# Fitting a helical minibinder to the fingers of GDF5

The surface this binder covered on human growth/differentiation factor 5 (GDF5) consisted of a loop carrying two tryptophans and a neighbouring stretch of hydrophobic β-strands, with aspartates and a serine around the rim. The binder, a 78-residue miniprotein, laid two helices across it. All structures and binding outcomes here were predicted by computation, and none was measured.

Target sequence: APLATRQGKRPSKNLKARCSRKALHVNFKDMGWDDWIIAPLEYEAFHCEGLCEFPLRSHLEPTNHAVIQTLMNSMDPESTPPTCCVPTRLSPISILFIDSANNVVYKQYEDMVVESCGCR

Starting binder: NDMTKEELIKEIAKLAKKIFKKLKKLSKKGKNVDELTEMFFEYPFSFVEMIVQGESKKKFKKMKKKLEKLLEEVEKLQ

Predicted starting complex, target first:
């Protein structure tokens, strides 16, 4: 049988939250922008948060550079910083709004929702 | 003295609300606000995009300065 996880010596409390997508709710009414935004008045944008530590798992979609940087960080943290947890895929939303001259505008805005996070 | 990124974000949201209210009031008075309105509406959704992408404090400072300059132009029309 394989020697799975005999390395469970790492305390579970030392498991820092790894890079992942977290909730980030945007509420235009709370921002005081409901004077011009008709819809949506709120949406879930998400954001990226967490640690990028060696080894980088494949779902974090690291570049080869990020893998090397993370390895160097694991070997000498004071000389090489870890990579950053950042969006890797984003999607648009469409917004219906009224300008100051009372024109109704429907426009698509890119990069408004985080679909995935990774270490780069 | 130095604003945090979170404080900058709150200030930009307030500034955008202020500019819009002034433009709307000027429009109701019959002033021609077409150019200033077009300039203004480049900002709100770029600002939200910057928040989503986790942009740097420096970029938020730059946006705040641009909006302050726009507010000055709006106030000249009052």
């Amino acid at each position: 049988a394989p020697l799975a996880t005999r390395q469970g010596k790492r305390p579970s409390k030392n498991l820092k939250a790894r890079c992942s997508r977290k909730a980030l709710h945007v509420n235009f009414k709370d921002m005081g922008w409901d004077d011009w935004i008709i819809a949506p008045l709120e949406y879930e944008a998400f954001h990226c948060e967490g640690l990028c530590e060696f080894p980088l798992r494949s779902h974090l979609e690291p570049t080869n550079h990020a893998v090397i940087q993370t390895l160097m960080n694991s070997m000498d943290p004071e000389s090489t910083p870890p990579t950053c947890c950042v969006p890797t895929r984003l999607s648009p939303i469409s917004i219906l709004f009224i300008d100051s001259a009372n024109n109704v505008v429907y426009k698509q805005y890119e990069d408004m929702v985080v679909e995935s996070c990774g270490c780069r | 003295n130095d604003m945090t990124k979170e404080e900058l974000i709150k200030e930009i949201a307030k500034l955008a609300k202020k500019i819009f209210k002034k433009l709307k009031k000027l429009s109701k008075k019959g002033k021609n606000v077409d150019e200033l309105t077009e300039m203004f509406f480049e900002y709100p959704f770029s600002f939200v995009e910057m928040i989503v992408q986790g942009e740097s404090k420096k970029k938020f400072k730059k946006m705040k300065k641009k909006l302050e300059k726009l507010l000055e132009e709006v106030e000249k029309l009052q």

Target residues are always labelled as such below, and all others belong to the binder. At the start, helix 1 ran from target W33 towards target S100, while helix 2 covered target W33 and W36 and reached across the strands to target M112. Each variant was built on the best design so far and compared with it. Every variant combined substitutions, so explanations involving a single residue are inferences.

## 1. A13P/A16P/E49R

The A13P/A16P/E49R variant versus the starting design: the variant was predicted to bind far tighter. In helix 1, P13 kept alanine's packing and backbone hydrogen bond with target W33 and added target M31, while P16 extended its reach from target W33 to target W36. In helix 2, E49 had put a negative charge beside target D111, whereas R49 lay against target D111 and M112.

Relief of that repulsion and fuller coverage of the tryptophan loop could both have helped. All three substitutions were carried forward.

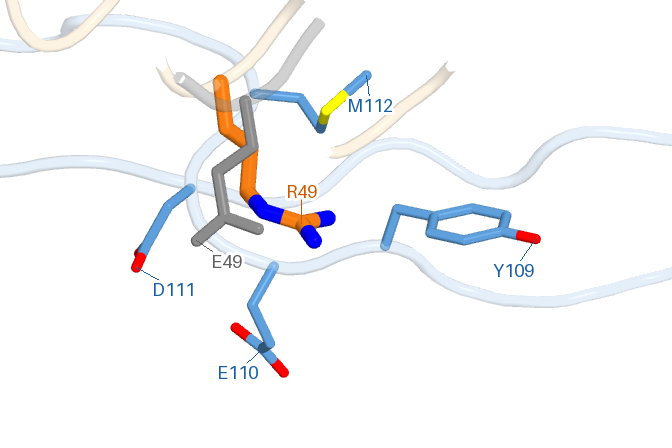
E49R, with the old side chain in gray, the new one in orange, and target Y109, E110, D111 and M112 in blue. Here and below, any dashes link polar atoms that lie close in one sampled model; the text goes by what most predictions agree on, which may be fewer bonds.

## 2. P44I/V52F

Predicted affinity following P44I/V52F, with the best design so far as reference, increased slightly. I44 met target W33 and W36 just as proline had, but restored a backbone NH within helix 2, which may have steadied it. V52 had only grazed the target, while the larger F52 rested on target L24, A45, M112 and V114. Elsewhere, K24 reached target S100 and R49 hydrogen-bonded to the backbone of target E110. Both substitutions were kept.

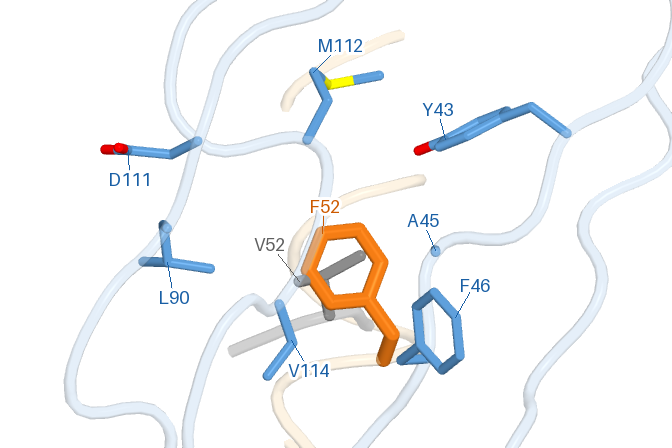
V52F among target Y43, A45, F46, M112 and V114.

## 3. I51D/F52N

I51D/F52N made predicted binding far weaker. I51 had scarcely brushed target M31, and F52 had covered the nonpolar patch around target A45 and M112. The variant could not be placed reliably, so its new contacts were unknown. Putting a charge and an amide on this greasy stretch of helix 2 may have disturbed the interface or the binder's own packing. The pair was dropped.

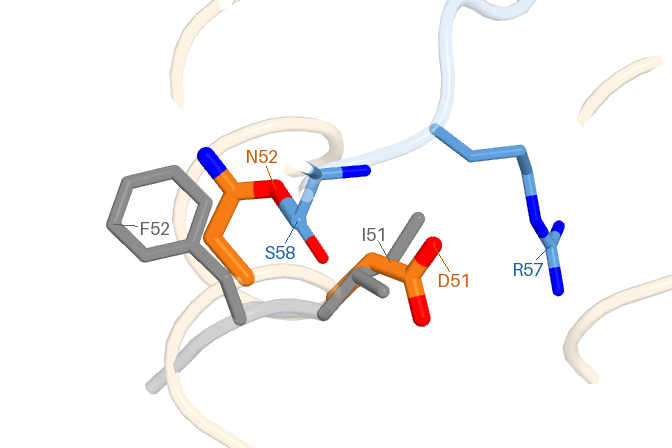
I51D/F52N with target R57 and S58, the earlier binder overlaid on the variant's pose.

## 4. P13A/I44A

With P13A/I44A in place, the modelled binder appeared to underperform the best design so far by a wide margin. A13 only skimmed target M31 and W33, without proline's backbone hydrogen bond, and A44 held target W33 but lost target W36. P16 also slipped off target W36. Two methyl side chains probably left the tryptophans poorly covered, and a new salt bridge from E38 to target K107 did not make up the difference. Neither alanine was kept.

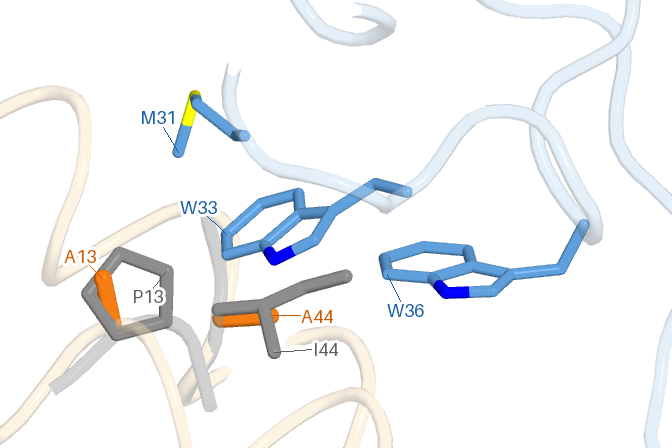
P13A/I44A beside target M31, W33 and W36.

## 5. F52V/Q53A

With F52V/Q53A, the predicted association with the target seemed to improve slightly. Returning to valine gave up the ring's packing on target L24, A45, M112 and V114. Q53 had by now only a glancing contact with target P87, L90 and D111, and A53 merely brushed target P87.

The contacts did not explain the gain, although alanine's preference for helices might have contributed. Evidently F52 was dispensable in this setting. This became the best design so far.

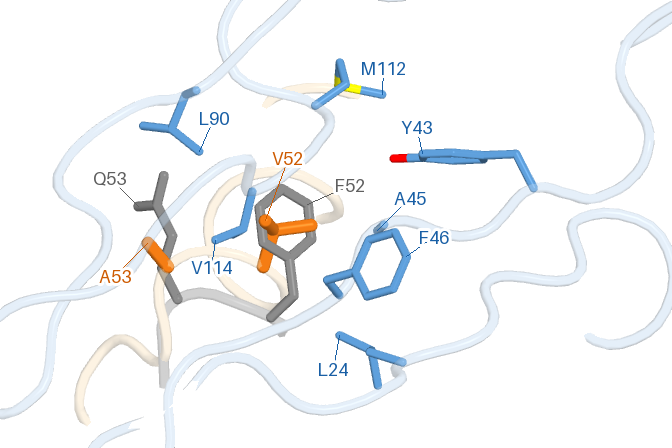
F52V/Q53A facing target L24, Y43, A45, L90, M112 and V114.

## 6. K24T/E42Q/I44V

The K24T/E42Q/I44V variant versus the best design so far: they were predicted to bind about the same. T24 largely withdrew from target S100, and neutral Q42 lost the salt bridge to target K107. V44, β-branched like isoleucine, still touched target W33 and W36. This suggested that the two rim contacts mattered little and that valine could serve at position 44. The variant was not adopted.

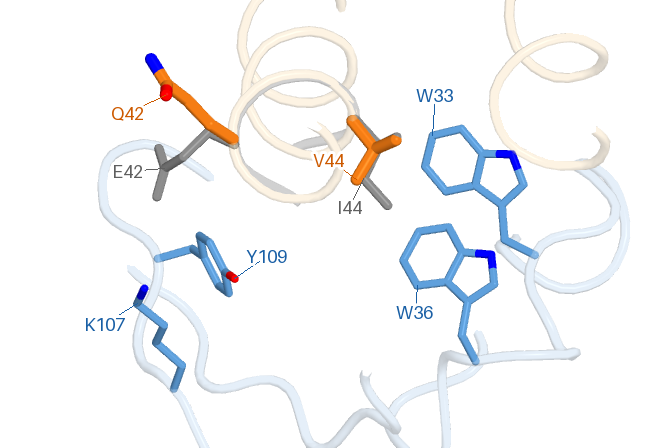
E42Q/I44V with target W33, W36, K107 and Y109.

## 7. T37Q/R49L

Computed affinity following T37Q/R49L decreased relative to the best design so far. In helix 2, T37 had hydrogen-bonded to target S100, and the longer Q37 bonded to both target D99 and S100. L49 retained arginine's neighbours, target D111 and M112, but offered the aspartate no positive charge. The lost charge pairing may have outweighed the extra hydrogen bonds, which must compete with water at an exposed rim. T37 and R49 stayed.

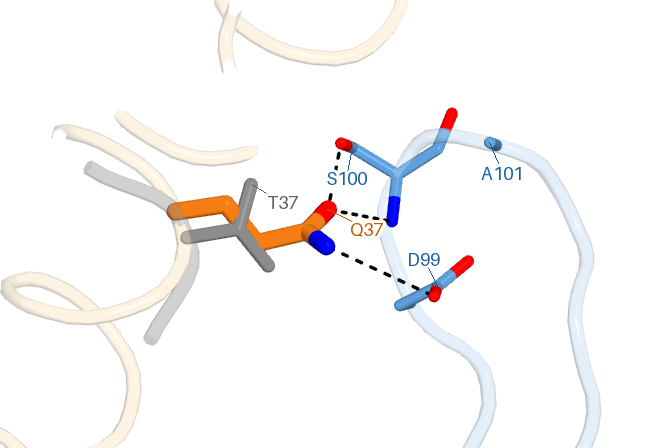
T37Q next to target D99, S100 and A101.

## 8. K17M/R49I/V52F

K17M/R49I/V52F made modelled binding much weaker, and no dependable bound arrangement emerged. K17 had hovered near target G32, D35 and W36, R49 had lain on target D111 and M112, and V52 had made only light contact. Since F52 had been accommodated earlier, removing two positive charges near target aspartates seemed the likelier cause. None of the three was retained.

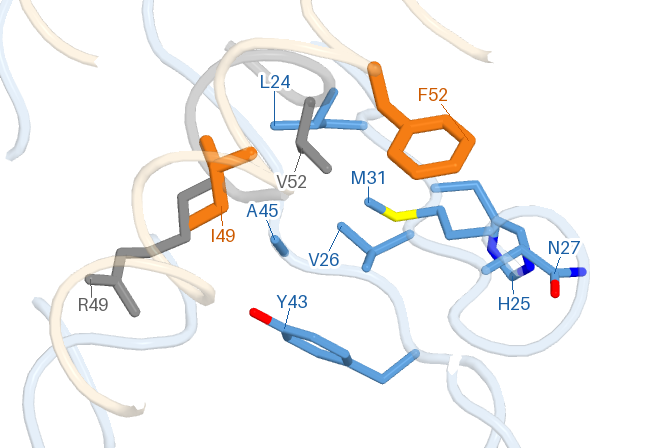
R49I/V52F with target L24, V26, M31, Y43 and A45, the earlier binder overlaid on the variant's pose.

## 9. P13L/P16W/F41K

With P13L/P16W/F41K in place, the binder was predicted to fall far short of the best design so far. Its position on the target was uncertain. The compact prolines had fitted against the target's tryptophan loop, where leucine and tryptophan may have been too bulky. F41 had spanned target W36, F97 and D99, a largely aromatic site where lysine would probably be costly to bury despite the aspartate. The variant was discarded.

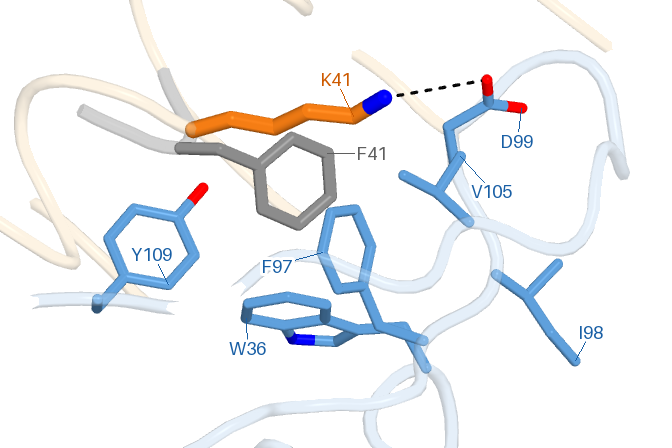
F41K amid target W36, F97, D99, V105 and Y109.

## 10. F20I/L23Q/I44L

With F20I/L23Q/I44L, the computed association seemed to deteriorate. In helix 1, F20 had stretched over target W36, D99 and S100, but I20 reached only the tryptophan. L44 kept target W33 and lost target W36. Q23 gained a hydrogen bond to target S100, which leucine had hardly touched, yet this apparently could not repay the thinner packing. The best design so far stood.

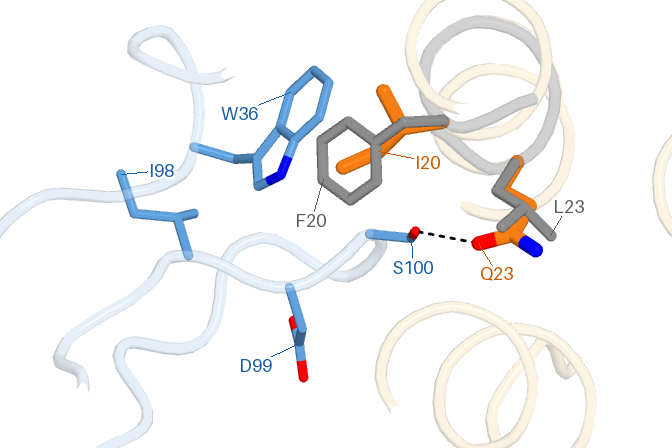
F20I/L23Q near target W36, I98, D99 and S100.

## 11. V48L/R49I

The V48L/R49I variant versus the best design so far: the variant was expected to bind far more weakly. L48 added target F28 and M31 to valine's partners, target W33 and M112, but F45 came away from target F28 and I37. I49 touched target M112 and no longer target D111. Leucine may have crowded its neighbour in helix 2 while isoleucine abandoned the acidic rim. Both were rejected.

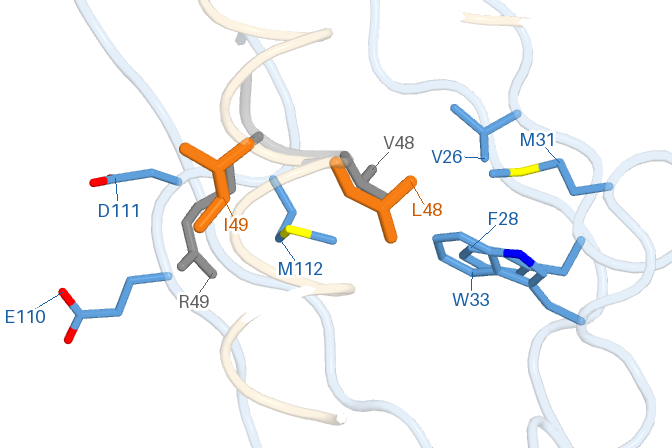
V48L/R49I with target F28, M31, W33, D111 and M112.

## 12. P16D/F20H/F47L

Predicted affinity following P16D/F20H/F47L dropped sharply from that of the best design so far, with no trustworthy placement of the binder. All three original residues had touched target tryptophans: P16 met target W33 and W36, F20 met target W36, and F47 met target W33. A carboxylate, a more polar ring and a smaller aliphatic group plausibly made a poorer enclosure for those indoles. The originals were retained.

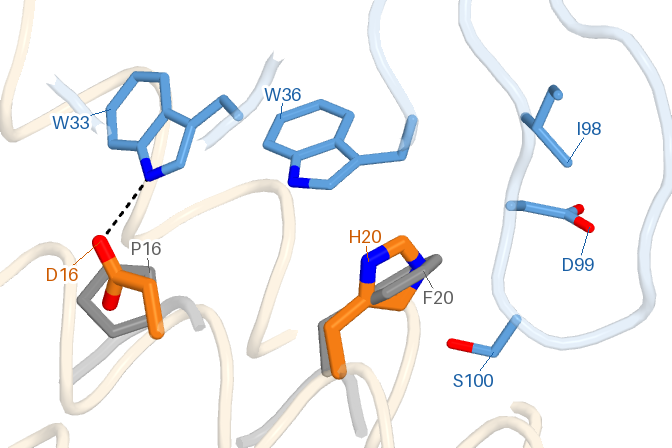
P16D/F20H beside target W33, W36, D99 and S100.

## 13. F47P/A53I

F47P/A53I made computed binding far weaker. P47 had no lasting contact with the target, whereas F47 had leaned on target W33, and proline may also have distorted helix 2. I53 reached target L90, beyond alanine's light touch on target P87, while R49 lost target M112. The added contact at the edge seemed a poor exchange for the loss at the centre, and the variant was set aside.

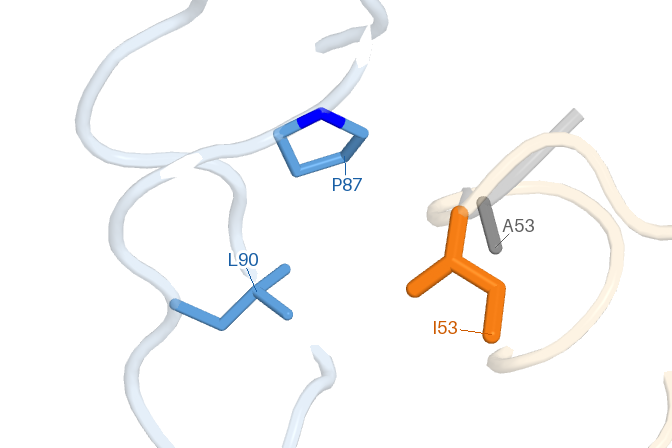
A53I with target P87 and L90.

## 14. F41Y/F45Y

With F41Y/F45Y in place, the modelled binder appeared to trail the best design so far by a long way. Y41 kept target W36, F97 and D99 and added a hydrogen bond to the backbone of target I98. Y45 kept target I95 and Y109 but lost target F28 and I37.

Although tyrosine adds only a hydroxyl, that group needs room and a polar partner, which this hydrophobic surface may not have offered at position 45. Both phenylalanines stayed.

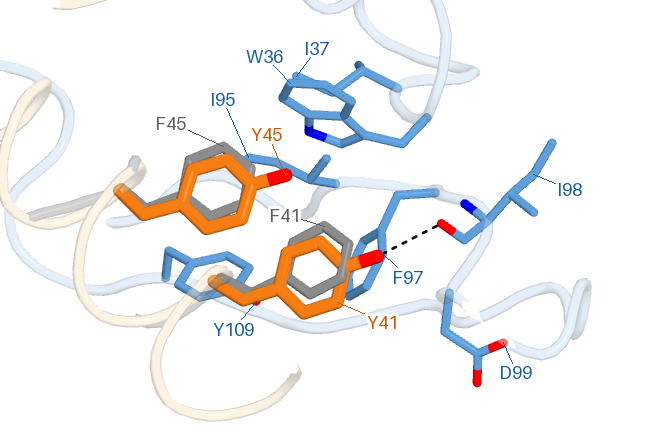
F41Y/F45Y against target W36, I37, I95, F97, I98 and Y109.

## 15. S27T/R49L

With S27T/R49L, the predicted association seemed to deteriorate greatly. S27 had sat loosely by target S100 and A101, whereas T27 contacted both and hydrogen-bonded to the serine. L49 again lay on target D111 and M112 without arginine's charge, and F45 again lost target F28. The resemblance to variant 7 cast suspicion on R49L, though the contacts did not explain the larger drop. Neither substitution went forward.

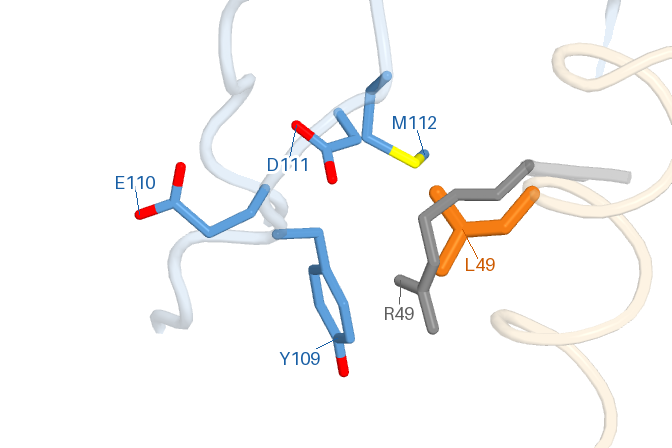
R49L alongside target Y109, E110, D111 and M112.

## 16. S27Q/E42N

The S27Q/E42N variant versus the best design so far: predicted binding was about equal. The longer Q27 settled on target S100 and A101, which serine had only grazed, while N42 gave up the salt bridge to target K107. Either the effects cancelled or both were small, and variant 6 had also suggested that this exposed salt bridge was optional. The design was left unchanged.

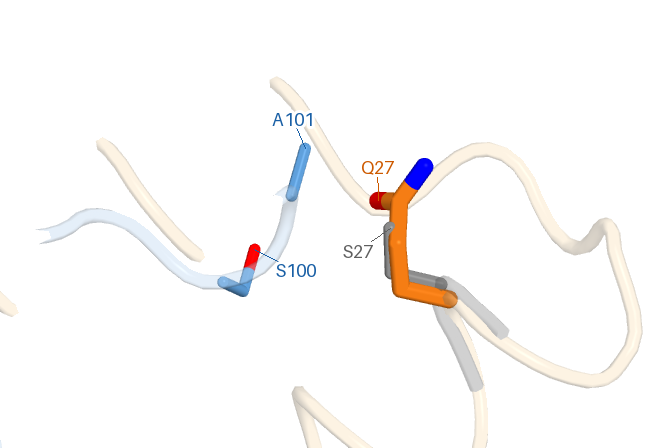
S27Q next to target S100 and A101.

## 17. S27Q/I44F

Modelled affinity following S27Q/I44F decreased against the best design so far. Q27 again met target S100 and A101. F44 retained target W33 and W36 and added target I37, but P16 lost target W33 and F45 lost target F28. Because S27Q had been tolerated in the previous variant, the likelier problem was a bulky ring displacing its neighbours. The pair was not kept.

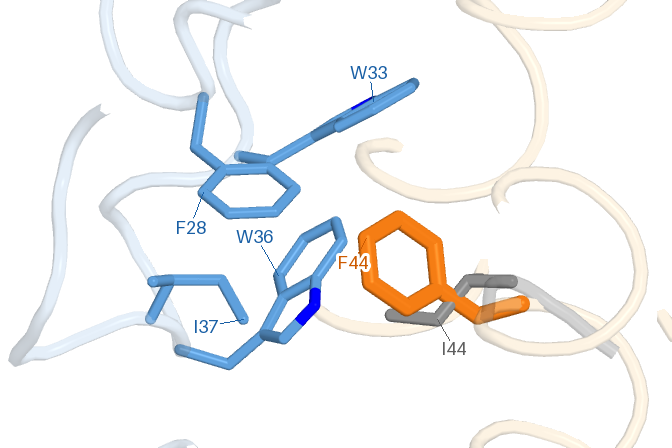
I44F among target F28, W33, W36 and I37.

## 18. P16Y/S27I/F47L

P16Y/S27I/F47L made predicted binding much weaker, leaving the bound geometry too uncertain to read. Tyrosine may have overfilled the space P16 had occupied against target W33 and W36, and L47 removed an aromatic partner of target W33. I27 put a hydrophobic group where serine had bordered target S100 and A101. Their separate effects could not be resolved, and all were dropped.

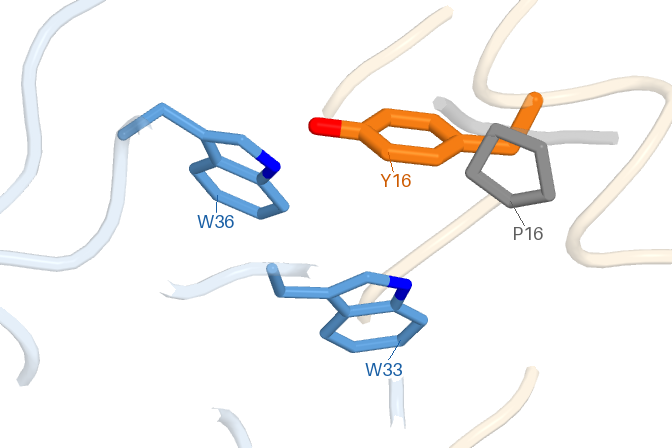
P16Y beside target W33 and W36.

## 19. F41V/I44L

With F41V/I44L in place, the binder was predicted to underperform the best design so far substantially. V41 touched target F97 and Y109 but lost the ring's contacts with target W36 and D99, and F20 also lost target D99. L44 kept both target tryptophans this time, so the gap at position 41 was the more visible defect, although leucine could have contributed. Neither substitution was adopted.

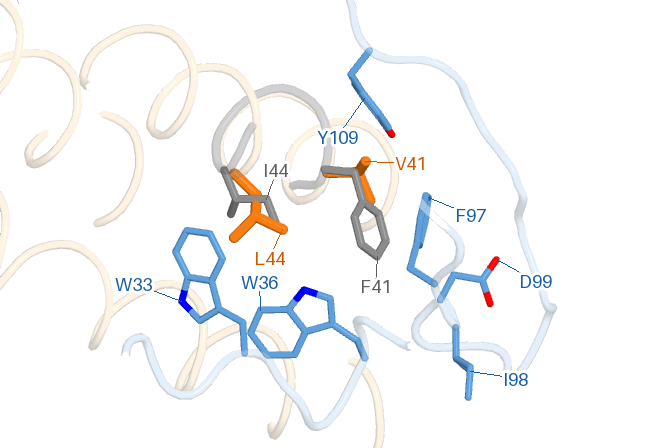
F41V/I44L with target W33, W36, F97, D99 and Y109.

## The final design and what the target favors

The overall best was variant 5, which differed from the start by A13P/A16P/P44I/E49R/Q53A. It was predicted to bind far better than the starting design, with a confidently modelled interface.

Final binder: NDMTKEELIKEIPKLPKKIFKKLKKLSKKGKNVDELTEMFFEYIFSFVRMIVAGESKKKFKKMKKKLEKLLEEVEKLQ

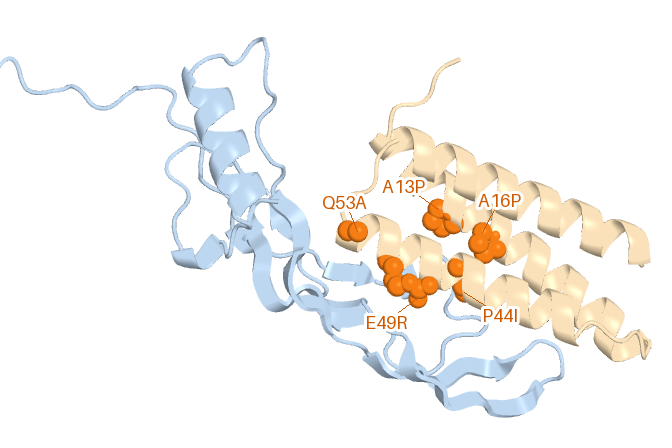
The whole final complex, with the target in pale blue, the binder in pale orange and the side chains that differ from the start as orange spheres.

Above all, the predictions favored a snug nonpolar enclosure for target W33 and W36. It came from compact prolines at binder positions 13 and 16, phenylalanines at 20, 41 and 47, and a β-branched residue at 44. Isoleucine or valine served there, whereas variants carrying alanine, leucine or phenylalanine fared worse. F40 also touched target W36 but was never varied.

Across the strands, the predictions favored F45 against target F28, I37, I95 and Y109, a small V48 between target W33 and M112, and arginine at 49 beside target D111. Every variant that exchanged this arginine for a hydrophobic residue lost ground, though always alongside other substitutions. Binder positions 24, 27, 42, 52 and 53 each tolerated at least one alternative.

The models argued against charged or polar groups in the hydrophobic centre, including paired tyrosines at 41 and 45, and against shrinking the phenylalanines or enlarging the compact residues among them. Extra hydrogen bonds around target S100 did not rescue variants that also gave up central packing or R49, so the predictions favored securing those features before refining the rim.